# A nanobody against a Sphingomonas DUF5397 protein

How do you hold on to a surface that is partly greasy, partly charged and partly bare backbone? That was the problem posed by this site on a DUF5397 family protein from Sphingomonas. A helix presented leucines and an alanine, while nearby loops offered acidic side chains and peptide groups. Covering hydrocarbon is generally favorable, but any polar group that loses its water along the way needs a new partner.

Here is the target sequence: MASAAKRSEGEMVDMGTLVGTFRRFGLVGPPYEVLGPVAPAAGAEPRMRIRLLETGEETDYALAQLLLDPSED

And here is the starting nanobody: EVQLLESGGGEVQPGGSLRLSCAASGFTISNYLMSWYRQAPGKQREWVSVITNIGLITYAESVKGRFTISRDNAKNTLYLQMSSLRAEDTAVYYCTSKEYNRIYGTIEGEYWGQGTLVTVKP

Predicted starting complex, target first:
Amino acid sequence: MASAAKRSEGEMVDMGTLVGTFRRFGLVGPPYEVLGPVAPAAGAEPRMRIRLLETGEETDYALAQLLLDPSED
Amino acid sequence: EVQLLESGGGEVQPGGSLRLSCAASGFTISNYLMSWYRQAPGKQREWVSVITNIGLITYAESVKGRFTISRDNAKNTLYLQMSSLRAEDTAVYYCTSKEYNRIYGTIEGEYWGQGTLVTVKP
């Protein structure tokens, strides 16, 4: 459905705009909802709390991977 | 063979600027998540910034507004423009890459350079 989005090089991500959106793990993986940023651990890359839609399970997921996962509706 | 080679480190006064480069060989950086990390002596390694293969960028709060990550895909090179440098920015800076599998959404490899030293005089 959504084509590969072409973004200008260097666009900075605002994590707040991701909250409440839906994505999936790659092209074939299950969908999830983005719940919000995880409190930063010292020195760690940022993570978002996500909810797996099929199970209701919540887990923490790297922001950089989340950004590459395709959008779901 | 995959290789990442950082350069551009050196000694600078507070408030100064430096530009780090990371030349990649053995793979095409435009297809990878490219990051900078740093490690000060006696401290844990610290994430600094990432640019995704689709060009989206995030920064650690401690460097936001002062550092700019970028890449030149034609030169297969990642950059970190550092400005308004402070003593706490003193560290060895590392270039890293991660291969994202777009079919499954997984990371299939991770590579690190040897690092380049940045020293900001007190």

All the structures and effects I describe were predicted by a structural model, so they are plausible but have never been measured. Residues are numbered sequentially along each chain, without an antibody numbering scheme.

In the starting complex, all three of the nanobody's binding loops, CDR1, CDR2 and CDR3, met the target helix bearing Ala64, Gln65, Leu67 and Leu68. CDR2 also ran alongside the target from Gly10 to Val13, CDR3 reached target Leu27 and Val28, and the framework rested against the target loop from Gly43 to Pro46. Each new design was made from the best one so far, which I will call the working design, and was compared with it.

## CDR3 and the target's loops

Let us begin with R102N in CDR3. Set side by side, this variant and the starting design were predicted to bind about the same. The binder's Arg102 had made a backbone-to-backbone hydrogen bond with target Leu27 and had also leaned against that residue. Asparagine gave up the packing but kept the hydrogen bond, which needs no particular side chain. That packing apparently counted for little, and the working design stayed as it was.

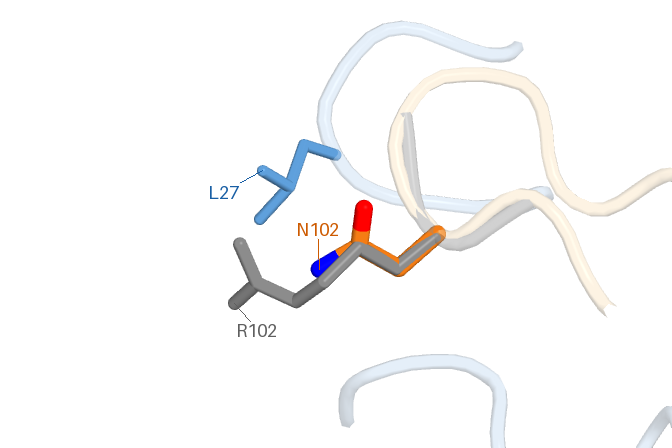
R102N beside target Leu27, with the old side chain in gray, the new one in orange and the target in blue. The close-ups each come from a single predicted structure, whose polar contacts are dashed; the text follows the consensus of the predictions, so the two can differ.

When the binder acquired Y100R, the complex was predicted to be less stable. The binder's Tyr100 had rested on target Leu68 and hydrogen-bonded to target Asp69. Arginine kept the Leu68 contact, formed a salt bridge with Asp69 and added a hydrogen bond to target Tyr61. Elsewhere, however, binder Ile57 lost its backbone hydrogen bond with target Val13, binder Thr58 came off the same valine, and binder Gly105 lost its hydrogen bond to target Gln65. The new charge pair may not have repaid those losses, and the tyrosine stayed.

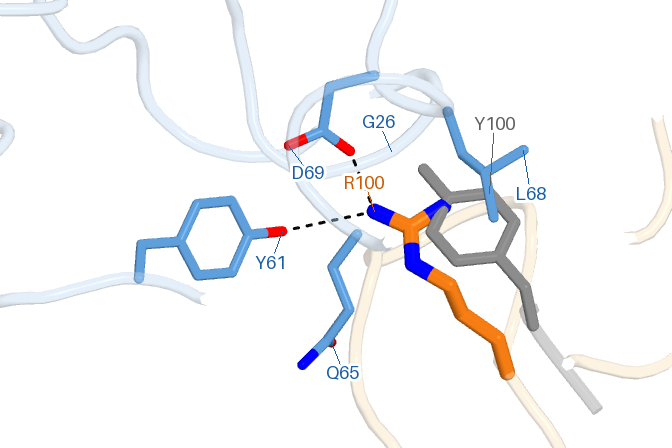
Y100R among target Gly26, Tyr61, Gln65, Leu68 and Asp69.

## CDR1 and CDR2 against the helix

Introduced into CDR1, L33I was a predicted improvement for binding. Leucine and isoleucine both lay against target Ala64 and Leu68, and they are the same size, differing in where the chain branches. Around them, the backbone of binder Gly105 gained a hydrogen bond to target Tyr61, while binder Val50 lost contact with Ala64. My inference is that moving the branch let the binder sit a little differently on the helix. L33I entered the working design.

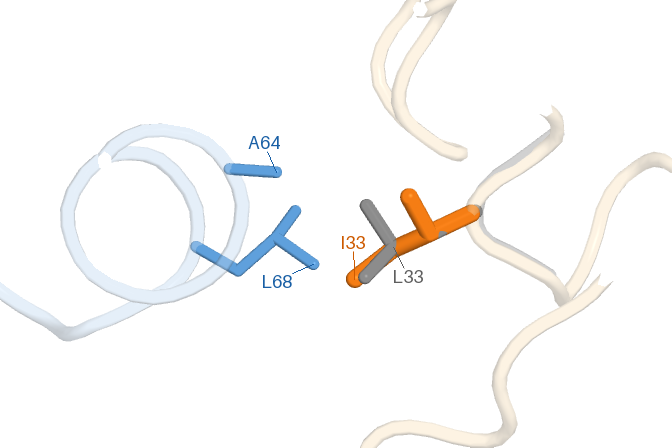
L33I next to target Ala64 and Leu68.

Now, when it came to T58I in CDR2, modelled binding stayed about where it was. The binder's Thr58 had been touching target Val13, whereas isoleucine settled against target Leu63. Binder Val50 regained target Ala64 as binder Ile33 lost it, and backbone hydrogen bonds disappeared between binder Gly55 and target Glu11 and between binder Ile57 and target Val13. The greasier side chain seemed to rearrange contacts with no net benefit, so it was not carried forward.

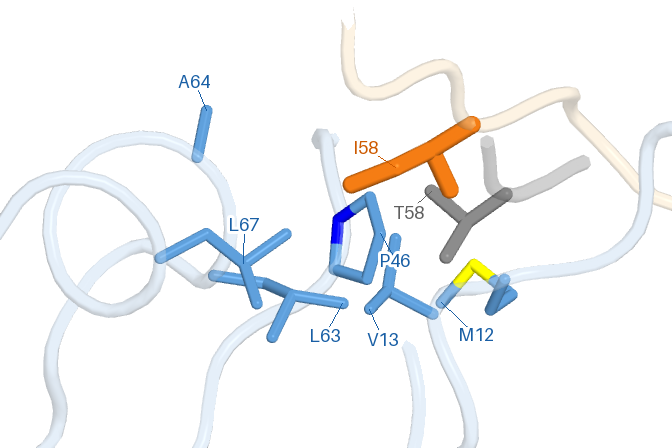
T58I with target Met12, Val13, Pro46, Leu63, Ala64 and Leu67.

With N53S and T58A together, the binder was predicted to grip the target better. Both side chains became smaller. The binder's Asn53 had lain against target Leu68, which serine only grazed, and alanine at 58 gave up the threonine's contact with target Val13 for a faint touch on target Leu63. Thinner contacts do not explain a gain, and neither change was tested alone, so neither can take the credit. Both joined L33I in the working design.

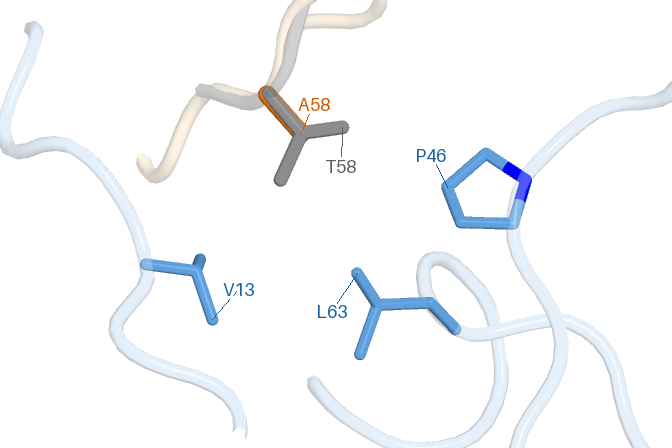
T58A near target Val13, Pro46 and Leu63.

## Around target Leu27 and Leu68

As far as predicted binding went, the pair R102F and I107H was detrimental. In the working design, binder Arg102 now lay against target Leu68 and hydrogen-bonded to its backbone. Phenylalanine exchanged those contacts for packing on target Leu27, while preserving the backbone hydrogen bond there. Meanwhile, binder Ile107 had rested on target Gln65, which histidine scarcely reached. Either change, or both, could have been responsible, and both were left behind.

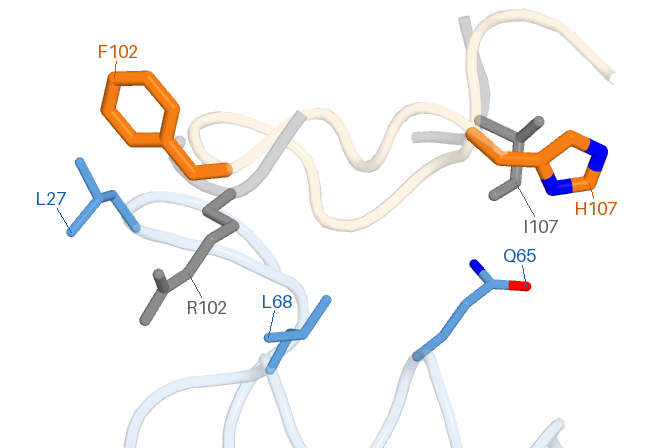
R102F and I107H with target Leu27, Gln65 and Leu68.

So, the I33A variant versus the working design: the variant was predicted to bind far more weakly. The binder's Ile33 had spanned target Ala64 and Leu68, which sit a turn apart on the same face of the helix. Alanine, with only a methyl group, made no lasting contact with the target. The likely cost was a gap over a hydrophobic surface that had been covered, and isoleucine remained in place.

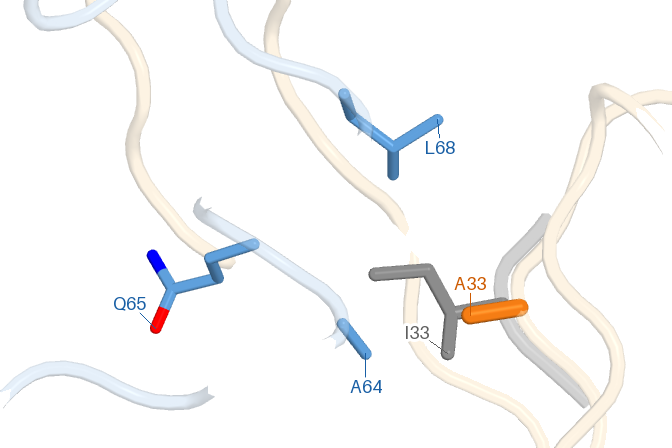
I33A facing target Ala64, Gln65 and Leu68.

Once the binder took on S53Q, the complex was computed to be about as stable as before. The binder's Ser53 only brushed target Leu68, and the longer glutamine made real contact with it. Notice that the added contact bought nothing, which suggests that Leu68 was already adequately covered by other binder residues. The working design kept its serine.

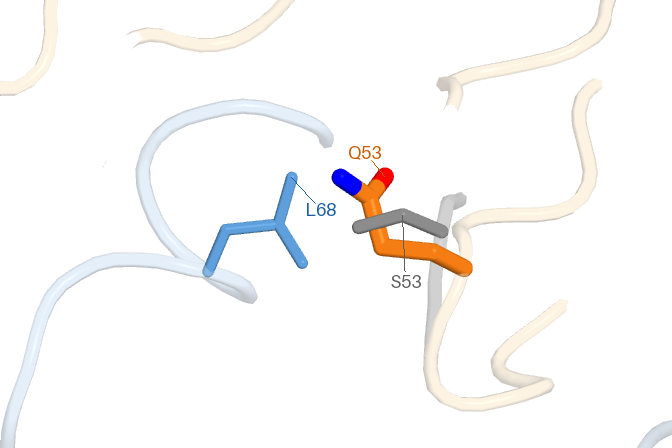
S53Q beside target Leu68.

Placed in this binder, I33W was a large setback for predicted binding. Tryptophan retained the isoleucine's contacts with target Ala64 and Leu68 and spread onto target Ala62 and Gln65. Binder Tyr100 even gained a hydrogen bond to the backbone of Leu68. Those contacts alone do not explain the result, but a big, rigid ring may have kept the surfaces from seating comfortably. Taken with alanine and leucine, it pointed to a position sensitive to both size and shape. Ile33 stayed.

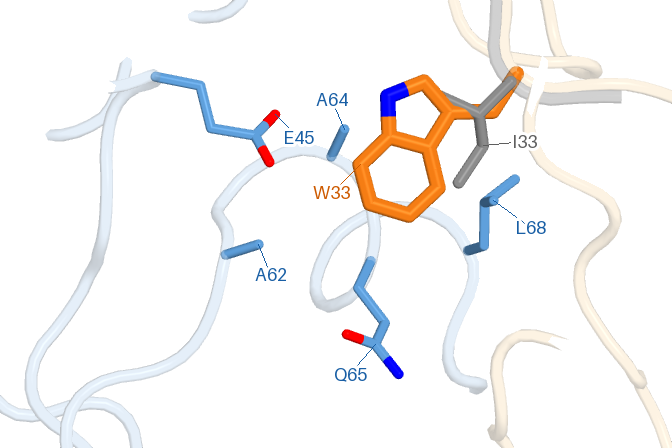
I33W among target Glu45, Ala62, Ala64, Gln65 and Leu68.

As for R102L, predicted binding hardly moved. Leucine lost the packing and the hydrogen bond that binder Arg102 had made with target Leu68, yet it held on to the backbone hydrogen bond with target Leu27, just as asparagine had. This position seemed to contribute mainly through its backbone. Phenylalanine had kept that bond too, although its own effect could not be separated from that of I107H. Arginine remained in the working design.

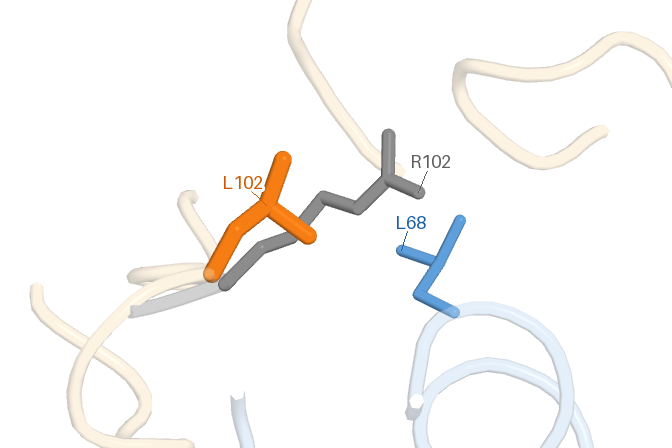
R102L near target Leu68.

## CDR2 and the target's N-terminal stretch

With I51R, the binder gripped the target worse in the model. The binder's Ile51 had made only glancing contact with target Glu9. Arginine skimmed the target from Arg7 to Gly10 without taking hold, and the salt bridge between binder Arg71 and target Glu9 disappeared. Perhaps a long, positively charged side chain was awkward to accommodate here without a firm partner. The change was not kept.

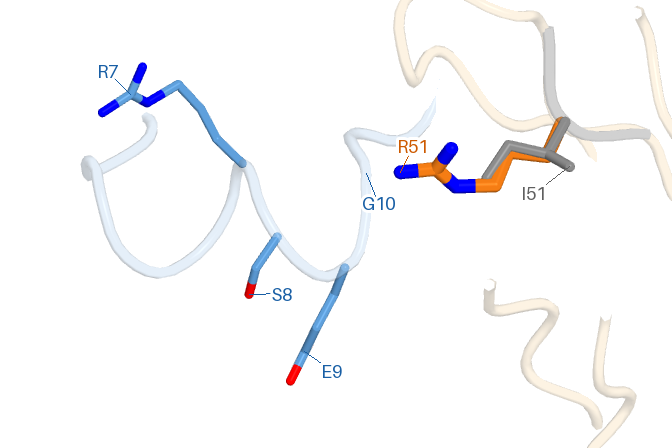
I51R alongside target Arg7, Ser8, Glu9 and Gly10.

For binding the target, the combination of I51N and G55Q was predicted to be neutral. Asparagine at binder position 51 traded a light touch on target Glu9 for one on target Ser8. At binder position 55, the backbone hydrogen bond moved from target Gly10 to Glu11. The salt bridge from binder Arg71 to Glu9 was lost again, this time with no net penalty, which made it a doubtful sole explanation for the I51R result. Neither change was adopted.

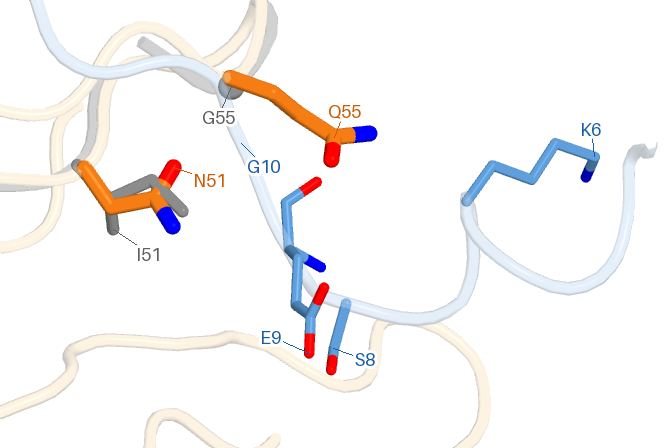
I51N and G55Q with target Lys6, Ser8, Glu9 and Gly10.

## The helix face and its polar rim

When the binder acquired both I54K and Y100M, the complex was expected to be less stable. Lysine at 54 lay against target Leu68, as isoleucine had. By this stage, binder Tyr100 hydrogen-bonded to target Tyr61 and Asp69 while resting on target Gln65 and Leu68. Methionine preserved the packing but lost the hydrogen bonds, and binder Leu56 also slipped off target Val13. The missing hydroxyl was a plausible cause, though the new lysine could have contributed. The working design took neither change.

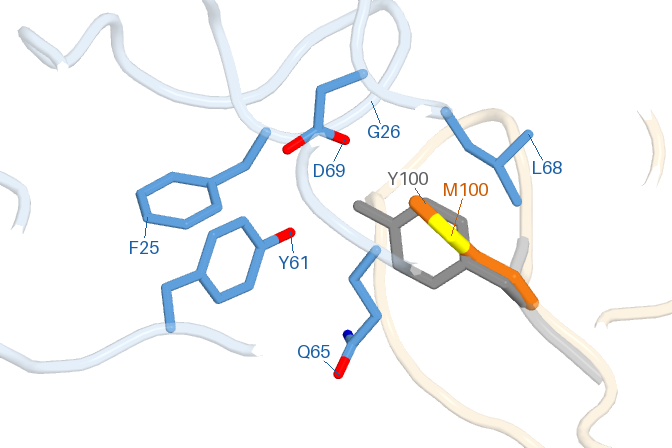
Y100M among target Phe25, Gly26, Tyr61, Gln65, Leu68 and Asp69.

Introduced alone, I54G was a neutral change for predicted binding. Removing the side chain of binder Ile54 left hardly any contact with target Leu68 at this position. Binder Tyr100 gained a hydrogen bond to the backbone of that leucine, and binder Arg71 lost its salt bridge to target Glu9. Compare this with I33A: both isoleucines touched the same target leucine, yet this one appeared dispensable. With no gain on offer, Ile54 stayed.

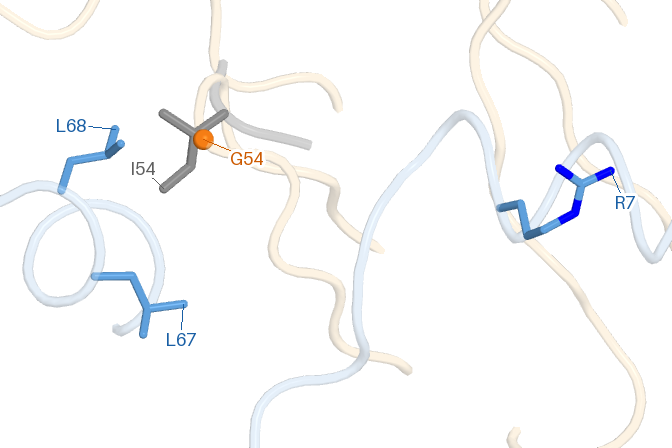
I54G near target Arg7, Leu67 and Leu68.

When it came to Y100V, computed binding got far worse. Valine still touched target Leu68, but it lost the tyrosine's packing on target Gln65 and its hydrogen bonds to target Tyr61 and Asp69. A short hydrocarbon apparently could not stand in for a ring that both covered the helix and carried a hydroxyl to the polar groups beside it. Tyrosine was retained.

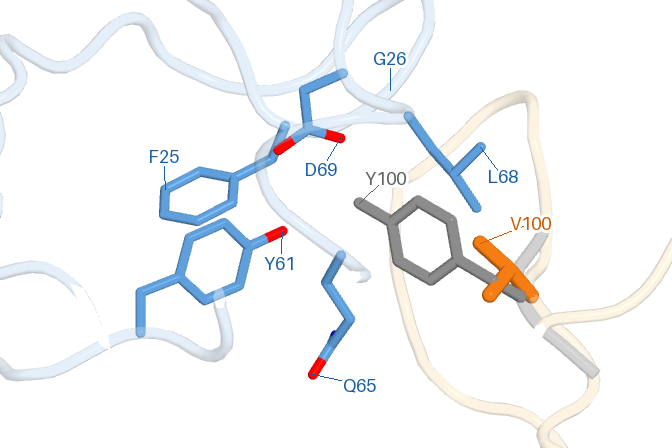
Y100V with target Phe25, Gly26, Tyr61, Gln65, Leu68 and Asp69.

Carrying S53F and K98H, the binder was predicted to hold the target less well. Phenylalanine settled against target Leu68, which binder Ser53 had only grazed. The binder's Lys98 had formed a salt bridge with target Glu45, whereas histidine, shorter and mostly uncharged at neutral pH, found no steady partner. Since glutamine at 53 had been tolerated, I would suspect the lost salt bridge, but phenylalanine is bulkier and this design did not separate the two. Both changes were dropped.

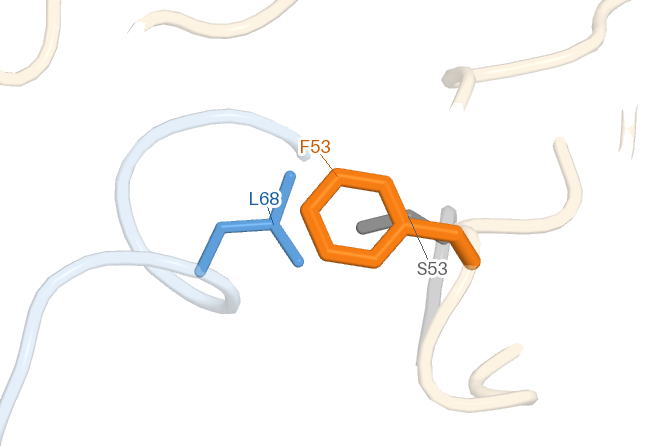
S53F beside target Leu68.

As far as binding went, Y100S was predicted to be severely detrimental. Serine hydrogen-bonded to target Gln65, but made neither the tyrosine's packing on the helix nor its bonds to target Tyr61 and Asp69. The framework contacts shifted as well. Binder Glu46 and Trp47 let go of target Gly43, and Trp47 left target Glu45 and picked up target Met15, while binder Gln44 met target Ala42 and binder Arg45 bonded to the Gly43 backbone. A hydroxyl without the ring to position it seemed insufficient, and Tyr100 stayed.

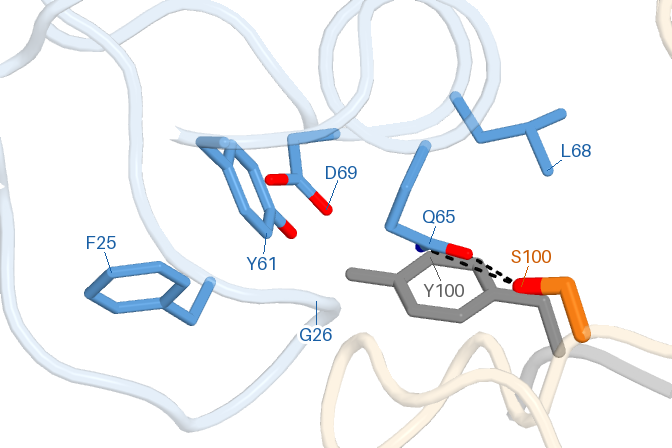
Y100S amid target Phe25, Gly26, Tyr61, Gln65, Leu68 and Asp69.

So, the T52V variant versus the working design: the variant was predicted to bind more tightly. The binder's Thr52 had sat against target Ala64, Leu67 and Leu68, and valine touched the same residues. The two have nearly the same shape, but valine has a methyl where threonine has a hydroxyl, which probably suited these nonpolar neighbors better. Nearby, the backbone of binder Ile54 gained a hydrogen bond to target Ser8, binder Leu56 came to rest on that serine, and binder Ile57 packed against target Glu11. The change was kept.

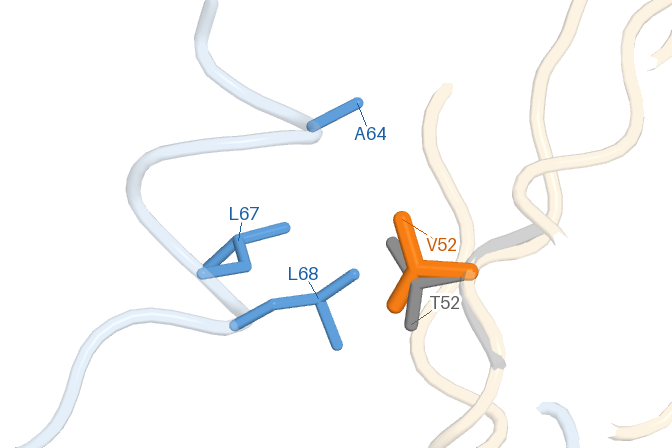
T52V facing target Ala64, Leu67 and Leu68.

## The interface as a whole

The best design overall carried L33I, T52V, N53S and T58A, and it was predicted to bind far better than the start, in a confidently modelled complex.

Here is its sequence: EVQLLESGGGEVQPGGSLRLSCAASGFTISNYIMSWYRQAPGKQREWVSVIVSIGLIAYAESVKGRFTISRDNAKNTLYLQMSSLRAEDTAVYYCTSKEYNRIYGTIEGEYWGQGTLVTVKP

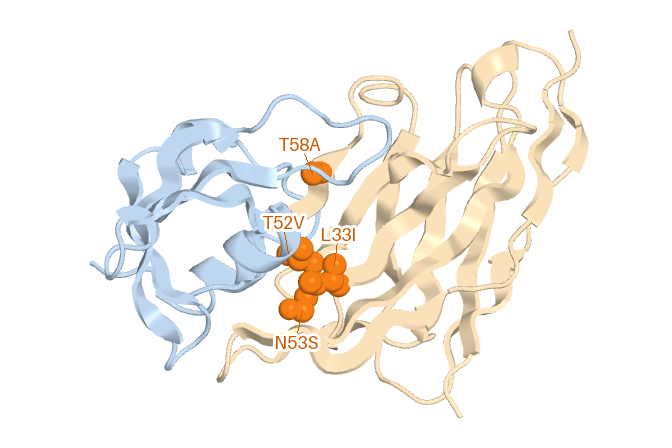
The whole final complex, with the target in pale blue, the binder in pale orange and the side chains that differ from the start as orange spheres.

What, then, did this target want from a binder? The predictions favored compact, branched hydrocarbon against its helix, with binder Ile33 and Val52 covering target Ala64 and Leu68. At binder position 100 they favored tyrosine, which combined packing on the helix with hydrogen bonds to target Tyr61 and Asp69. Small residues at binder positions 53 and 58 were favored as a pair, and, more tentatively, so was keeping binder Lys98 opposite target Glu45.

Around that center, binder Trp47, Gly55, Ile57, Arg102 and Ile103 held the target's loops backbone to backbone, and binder positions 54 and 102 each tolerated a very different side chain. The predictions argued against arginine at binder position 51 or 100, and most strongly against a tiny or very bulky residue at 33 or a short one at 100. Above all, they favored side chains matched to the helix in shape and polarity over ones that simply touched more of it.